Interviewer: A glutamate stands out in one helix of this site, flanked by leucines, with an arginine about a turn away on either side. It belongs to an ArnR1-like winged helix-turn-helix protein from Candidatus Marsarchaeota group 2.

The target: MGVVGEEEGGAYLKFRVKRWCGGRMRDTVEVAAALVEACMKGEAAHSTLRRRVGLNHESFAVYVEACTAAGLIARTPNGRYSATQRGARFLELQRLREHHIREAETLTEALLHTLTGSGAGQPGGHWWGHADPEWR

The starting antibody Fv, numbered sequentially along each chain: VH: QVQLQESGGGLVNLGGSMTLSCVASGFTFEYSDMSWVRQTPEKTLELVAAISLQGLLTYYPDTLKGRVTISRDNAKKTLYLQMSSLNFEDTALYYCARHDFYPFEDMYWGQGTTVTVSS VL: DIELTQSPPSLPVSLGDQVSISCRSSQSLKDYNGNSLFHWYLQKPGQSPKLVIYKASNLASGVPDRFSGSGSGTDFTLKISRVAAEDLGLYFCSQSHLIHMTFGSGTKLEIK

Folding the sequences together gives this model.
Amino acid sequence: MGVVGEEEGGAYLKFRVKRWCGGRMRDTVEVAAALVEACMKGEAAHSTLRRRVGLNHESFAVYVEACTAAGLIARTPNGRYSATQRGARFLELQRLREHHIREAETLTEALLHTLTGSGAGQPGGHWWGHADPEWR
Amino acid sequence: QVQLQESGGGLVNLGGSMTLSCVASGFTFEYSDMSWVRQTPEKTLELVAAISLQGLLTYYPDTLKGRVTISRDNAKKTLYLQMSSLNFEDTALYYCARHDFYPFEDMYWGQGTTVTVSS
Amino acid sequence: DIELTQSPPSLPVSLGDQVSISCRSSQSLKDYNGNSLFHWYLQKPGQSPKLVIYKASNLASGVPDRFSGSGSGTDFTLKISRVAAEDLGLYFCSQSHLIHMTFGSGTKLEIK
Repeated sequence: MGVVGEEEGGAYLKFRVKRWCGGRMRDTVEVAAALVEACMKGEAAHSTLRRRVGLNHESFAVYVEACTAAGLIARTPNGRYSATQRGARFLELQRLREHHIREAETLTEALLHTLTGSGAGQPGGHWWGHADPEWR
Repeated sequence: QVQLQESGGGLVNLGGSMTLSCVASGFTFEYSDMSWVRQTPEKTLELVAAISLQGLLTYYPDTLKGRVTISRDNAKKTLYLQMSSLNFEDTALYYCARHDFYPFEDMYWGQGTTVTVSS
Repeated sequence: DIELTQSPPSLPVSLGDQVSISCRSSQSLKDYNGNSLFHWYLQKPGQSPKLVIYKASNLASGVPDRFSGSGSGTDFTLKISRVAAEDLGLYFCSQSHLIHMTFGSGTKLEIK
């Protein structure tokens, strides 16, 4: 059983690594936390916040309404927005969550390396040669 | 089980400074808000300072602002209180207290460390 | 700041009496879920305060059902239906708003 170069094992490893390390869109919690964080530096105008968070007008309106209703930000008398103490708490929890997600991603990479990487040189079982890429 | 161990109390001079420490165990310290609450000789409970789980929020009563600092070291599971310009009204039993953001139930209190201000 | 007005300051009782302690907040203590962030503590001599009632009406673990709490928003009451010797001590009401806390002035429950 000869494996020539890194082509089949390398292709399989590249596909797995790219899938785990590829860019991803922010989830709802990450976007809400970004909105709160943008309000932490003091009162901010609607248009300034939208640019800071990087949302289109429709999405931004939804997040502002949701975060205001949840009490994470508050509309000031002059029509600007500020973060509340509840919002600051939300941001702290998201920062802690992000730390744990990053640790889990590192462990996932180590697990995949253990599963697919090898120092043993043992001719792989033939069932190693064809992995279904939809297994994700 | 939750354990909070305060230290650093004792006799301090009028106008002096103090640092109190609280070492925590038996819970995930970085998931808890923490505070210092003191009980005066008259048995009144007073919040001295509070700090959120990551330190983003701190609170000080107006009467203590400017001479009190709360801090935490989540890696060491330790809460700190620094006070300066001590006066006789600062004589009290100082409790370290845990605020649980989840579950809902309680503020857990340590045994306290006594601070006595004398001239 | 939220002020808590607790009364009475002292409650002399006989064992078996029914008693009530009142606490009024200067502001509503309801959170976004409608819970009142209001609590009752008992401090026995030589001990730290221990929770009796949380969120206005919920018994803390290990607290007997002769204790009850009522009220919402601004006006709160602790009741003990049949005072026992172990119920004697100093009672505090408290509010919690994130990391801010205030306490009532206390009610001493003691034998006549």

Designer: Structures and binding effects alike come from computation, not measurement. The starting Fv has no reliable modelled placement, so no contacts can be assigned to it.

Interviewer: Take heavy-chain Ser52→Gly in CDR-H2, with light-chain Tyr32→Ala and Asn33→Asp in CDR-L1. Is this design predicted to be the better binder?

Designer: Yes, and it becomes the current lead. Gly52 grazes target Glu92, Ala32 rests on target Ala70, and Asp33 forms a salt bridge with target Arg86. Smaller side chains and a complementary charge may help the loops settle, though their contributions cannot be separated.

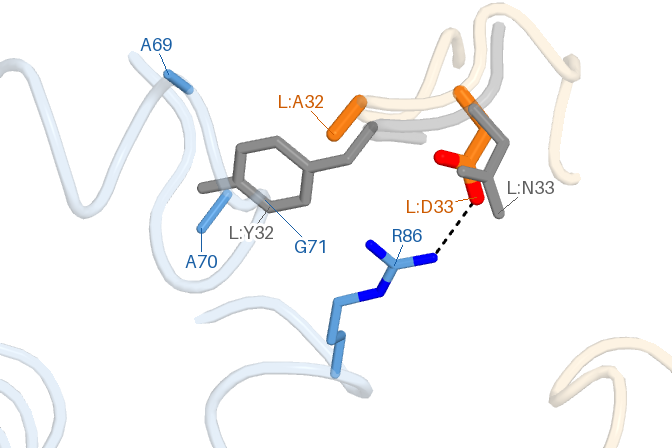
Light-chain Tyr32→Ala and Asn33→Asp near target Ala70 and Arg86, with old side chains gray, new ones orange and target residues blue. Dashes in these pictures mark polar contacts in a single prediction; the text goes by what most predictions agree on, which may be fewer bonds.

Interviewer: Heavy-chain Leu56 touches target Glu92, Arg95 and Leu96, and heavy-chain Phe101 touches target Arg89. Light-chain Ile99 lies against target Met40, Ala83 and Ala88. What follows from Leu56→Trp, Phe101→Trp and Ile99→Arg?

Designer: Predicted binding weakens, and the lead stands. No convincing placement remains. The tryptophans may be too bulky, or arginine may be ill-suited to that nonpolar patch.

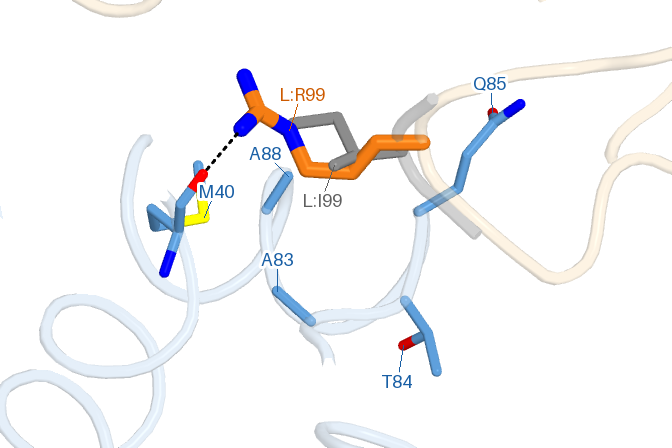
Light-chain Ile99→Arg with target Met40, Ala83 and Ala88.

Interviewer: Heavy-chain Leu57 contacts target Met40, Ala88, Leu91 and Glu92. Characterise Leu57→Val.

Designer: Favourable in the model, making it the current lead. Valine nestles against target Leu91, Glu92 and Arg95 and adds a backbone hydrogen bond to Glu92. Heavy-chain Asp33 also stops crowding that glutamate with like charge. The shorter side chain probably seats the loop better.

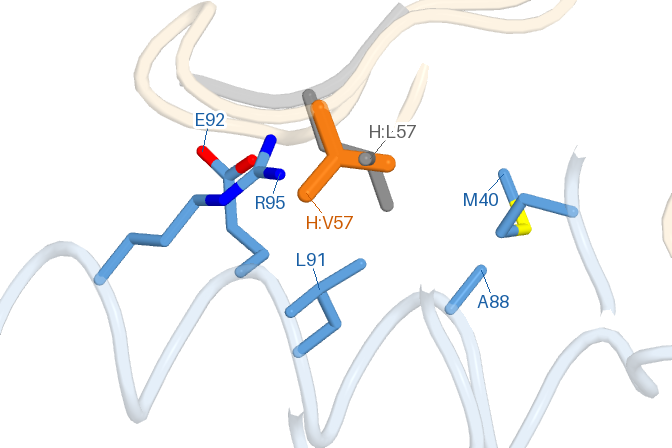
Heavy-chain Leu57→Val with target Leu91, Glu92 and Arg95.

Interviewer: Heavy-chain Leu53 leans on target Arg89 and Glu92. Does Leu53→Phe leave the target more firmly bound?

Designer: More firmly, by prediction, so it is carried forward. Phe53 covers target Glu92 and Leu93 and makes a backbone hydrogen bond to Glu92, while heavy-chain Phe101 gains one to target Arg89. The broad ring seems to suit this helix surface.

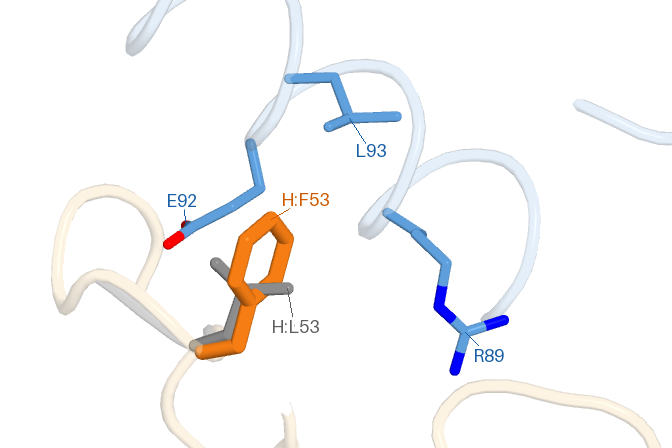
Heavy-chain Leu53→Phe with target Arg89, Glu92 and Leu93.

Interviewer: Light-chain Leu98 sits on target Ser82 and Thr84, with a backbone hydrogen bond to Gln85. Does Leu98→Val, with heavy-chain Leu56→Asn and Phe101→Val at the contacts described, bind more tightly than the current lead?

Designer: Less tightly, the model predicts, so it is dropped. Asn56 keeps its backbone bonds but loses target Leu96, Val101 loses its bond to target Arg89, and Val98 only skims the surface. Reduced nonpolar coverage is a plausible cause.

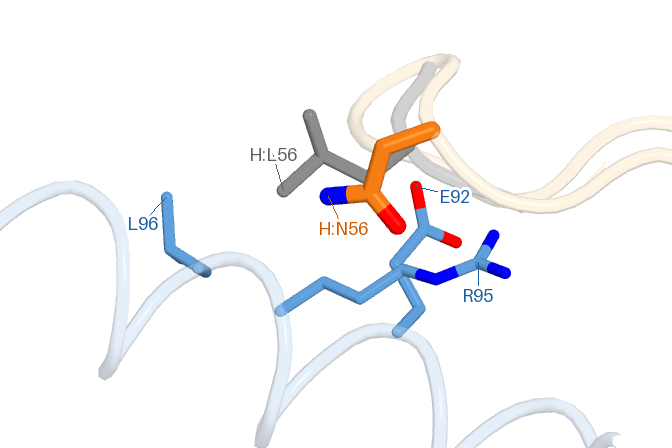
Heavy-chain Leu56→Asn with target Glu92, Arg95 and Leu96.

Interviewer: In the heavy chain, Gly52 grazes target Glu92, Gly55 hydrogen-bonds to it through the backbone, and Asp100 brushes target Arg89. Can Gly52→Leu, Gly55→Leu and Asp100→Tyr be regarded as beneficial?

Designer: No, they are predicted to be highly detrimental and are discarded. The Fv no longer docks reliably. All add bulk, and I suspect the glycine positions have little room.

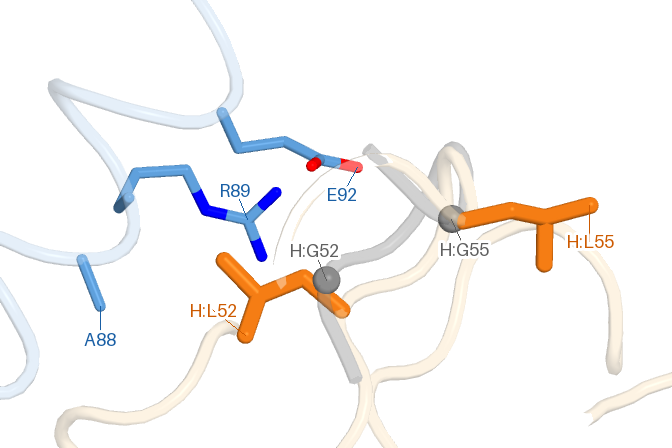
Heavy-chain Gly52→Leu and Gly55→Leu with target Ala88, Arg89 and Glu92.

Interviewer: Heavy-chain Val57 meets target Leu91, Glu92 and Arg95. Is Val57→Leu predicted to be better?

Designer: No, worse, so valine stays. Leucine regains target Met40 and Ala88 but gives up Arg95 and the bond to Glu92, and heavy-chain Asp33 again approaches that glutamate. This mirrors the earlier replacement.

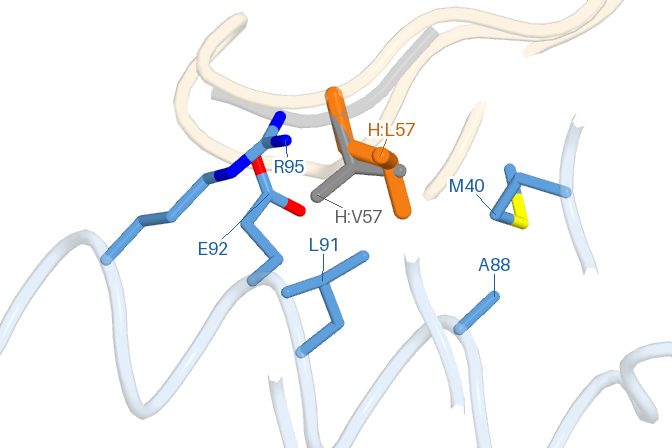
Heavy-chain Val57→Leu with target Met40, Ala88, Glu92 and Arg95.

Interviewer: Light-chain Ser96, in CDR-L3, only brushes target Gln85. What consequence does Ser96→Asp have?

Designer: Predicted binding is about the same, and the lead is unchanged. Aspartate makes equally faint contact, so its charge probably has little to act on.

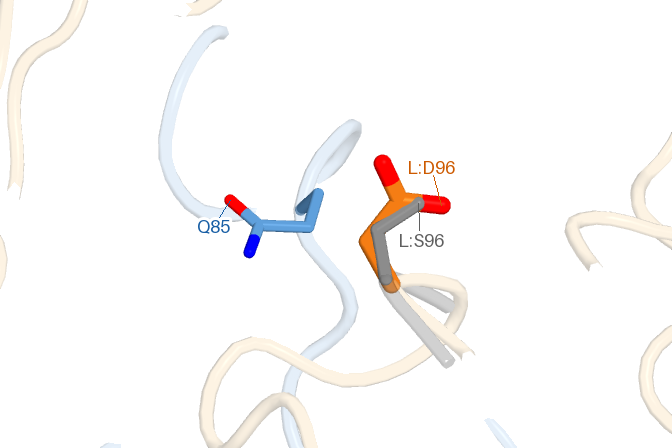
Light-chain Ser96→Asp beside target Gln85.

Interviewer: Light-chain Asp31 forms a salt bridge with target Arg86. Characterise Asp31→Asn, together with light-chain Leu98→Glu on the target strand and heavy-chain Leu56→Thr on the helix.

Designer: Very unfavourable in the model, so none is kept. Asn31 loses the bridge, and Thr56 trades its packing for a hydrogen bond to target Glu92. Glu98 bonds to target Ser82 but approaches the negative Glu43. Lost packing and repulsion may outweigh the new bonds.

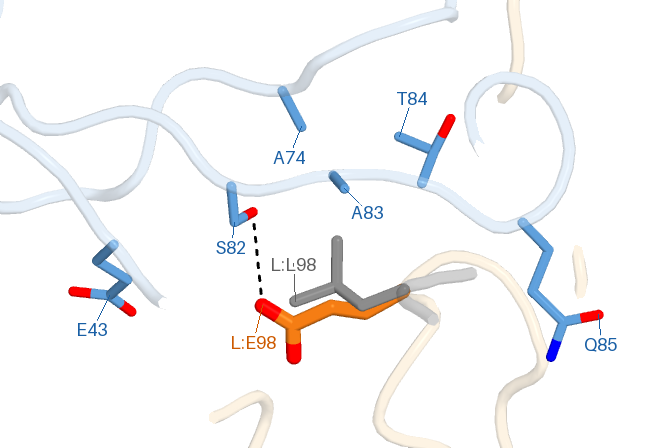
Light-chain Leu98→Glu with target Glu43, Ser82 and Thr84.

Interviewer: Does light-chain Asp31→Met alone, at that same bridge, leave the target more firmly bound?

Designer: About as firmly, by prediction, and the lead stands. Methionine lies along target Arg86. Light-chain Asp33 loses its bridge too, but heavy-chain Glu105 forms one with that arginine, which may compensate.

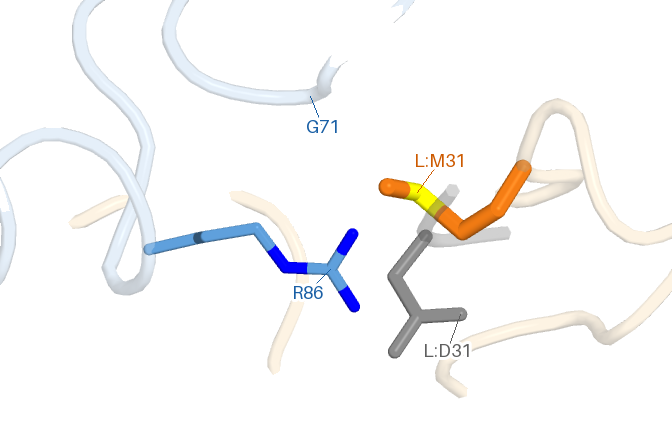
Light-chain Asp31→Met with target Gly71 and Arg86.

Interviewer: Heavy-chain Gly52 sits by target Glu92, heavy-chain Tyr59 covers target Met40, and light-chain Asp33 pairs with target Arg86. Do Gly52→Ser, Tyr59→Asp and Asp33→Phe give tighter binding?

Designer: The prediction is far weaker binding, so they are set aside. Ser52 hydrogen-bonds to target Glu92, but heavy-chain Phe53 loses its bond there. Neither Asp59 nor Phe33 holds a steady contact, so lost packing and charge pairing probably both cost something.

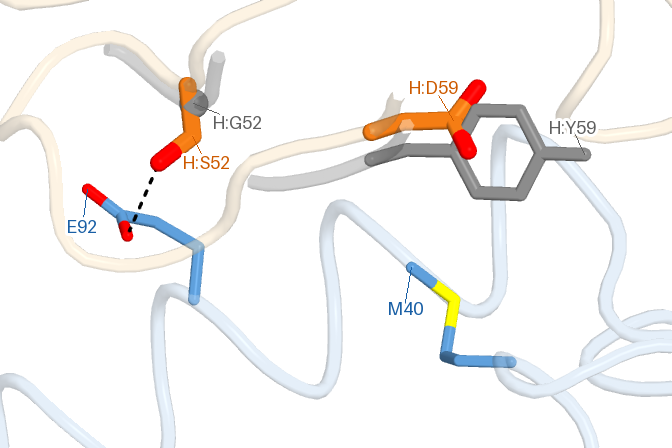
Heavy-chain Gly52→Ser and Tyr59→Asp with target Met40 and Glu92.

Interviewer: Heavy-chain Glu105 pairs with target Arg89. Can Glu105→Ile be considered beneficial alongside heavy-chain Gly55→Asp, by target Glu92, and light-chain Leu98→Arg, by target Thr84?

Designer: No, the design is computed to be much worse and is dropped. Ile105 loses the bridge, and Arg98 swaps packing for a bond to target Ser82. Asp55 keeps its backbone bond, but heavy-chain Val57 loses its own, hinting at a shifted loop.

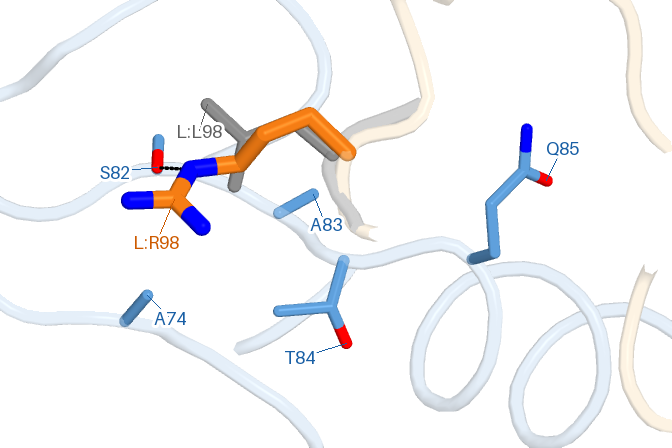
Light-chain Leu98→Arg with target Ser82, Thr84 and Gln85.

Interviewer: In the heavy chain, Asp33 pairs with target Arg89, Asp100 brushes it, and Leu56 reaches target Leu96. Is a design with Asp33→Leu, Leu56→Arg and Asp100→Glu predicted to be better?

Designer: No, worse, and the lead remains. Arg56 keeps leucine's contacts and adds target His99, but Leu33 forfeits the bridge and Glu100 finds no steady partner. Heavy-chain Val57 also loses its bond to target Glu92, so arginine itself need not be responsible.

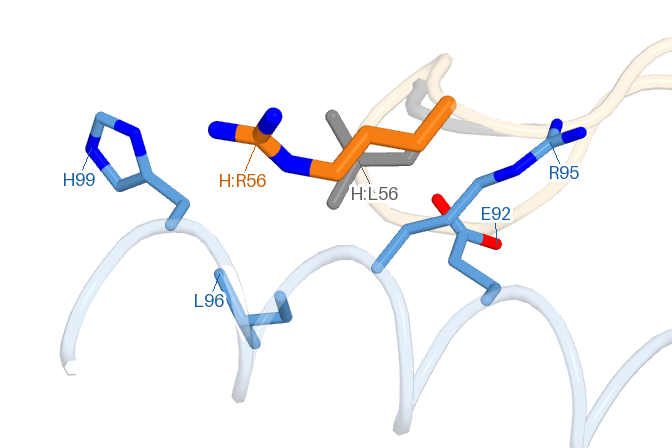
Heavy-chain Leu56→Arg with target Glu92, Arg95, Leu96 and His99.

Interviewer: What follows from heavy-chain Val57→Pro, where valine packs on the helix and bonds to target Glu92?

Designer: Predicted binding becomes far weaker, so valine stays. No dependable placement survives. Proline lacks a backbone amide hydrogen and restricts the loop, either of which could disrupt the hold on that glutamate.

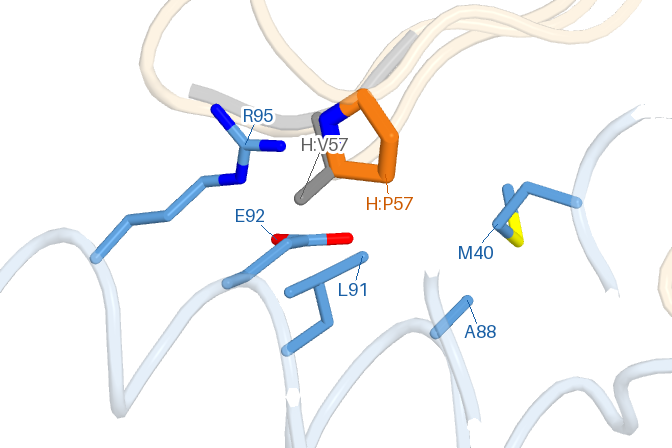
Heavy-chain Val57→Pro with target Leu91, Glu92 and Arg95.

Interviewer: Heavy-chain Phe101 touches target Arg89. Light-chain His97 and Ile99 pair backbone to backbone with target Gln85 and Ala83, respectively. Characterise Phe101→Pro, His97→Phe and Ile99→Val.

Designer: Favourable in the model, giving a new lead. Both backbone pairings persist. Phe97 adds packing on target Ala74 and Thr84, Val99 keeps target Met40 and Ala83, and Pro101 has no steady contact. The ring's packing may outweigh the losses, but no replacement is isolated.

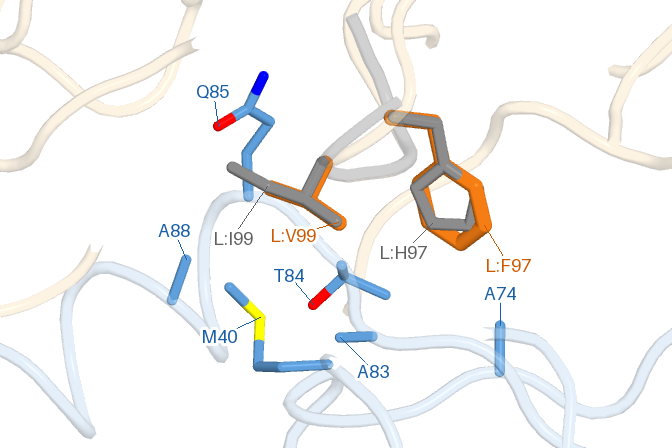
Light-chain Ile99→Val and His97→Phe with target Met40, Ala74, Ala83 and Thr84.

Interviewer: Which design is best overall?

Designer: That one, predicted to bind far better than the start, with moderate confidence in its interface: VH: QVQLQESGGGLVNLGGSMTLSCVASGFTFEYSDMSWVRQTPEKTLELVAAIGFQGLVTYYPDTLKGRVTISRDNAKKTLYLQMSSLNFEDTALYYCARHDPYPFEDMYWGQGTTVTVSS VL: DIELTQSPPSLPVSLGDQVSISCRSSQSLKDADGNSLFHWYLQKPGQSPKLVIYKASNLASGVPDRFSGSGSGTDFTLKISRVAAEDLGLYFCSQSFLVHMTFGSGTKLEIK

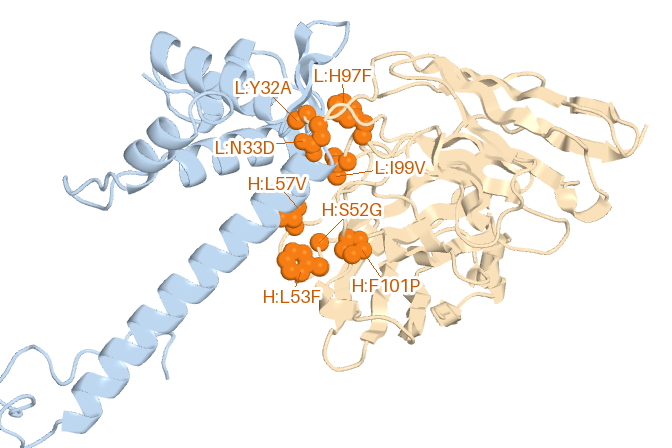
The final complex, with the target pale blue, the binder pale orange and side chains that differ from the start as orange spheres.

Interviewer: What does this target want from a binder?

Designer: The predictions favour a CDR-H2 loop whose backbone surrounds target Glu92, with heavy-chain Phe53 and compact Val57 against the helix. These have the clearest support. Grouped replacements also suggest keeping heavy-chain Gly52, Gly55, Leu56 and Tyr59.

In the light chain, the predictions favour nonpolar side chains at 97 to 99, with backbone pairing to target Ala83 and Gln85. Acidic residues suit the target's arginines: heavy-chain Asp33 for Arg89, and light-chain Asp31 and Asp33 for Arg86, though Asp31 is replaceable.

They argue against proline or leucine at heavy-chain 57 and, more tentatively, against bulk at the loop's glycines, charge at light-chain 98 or 99, and acidic side chains crowding target Glu92.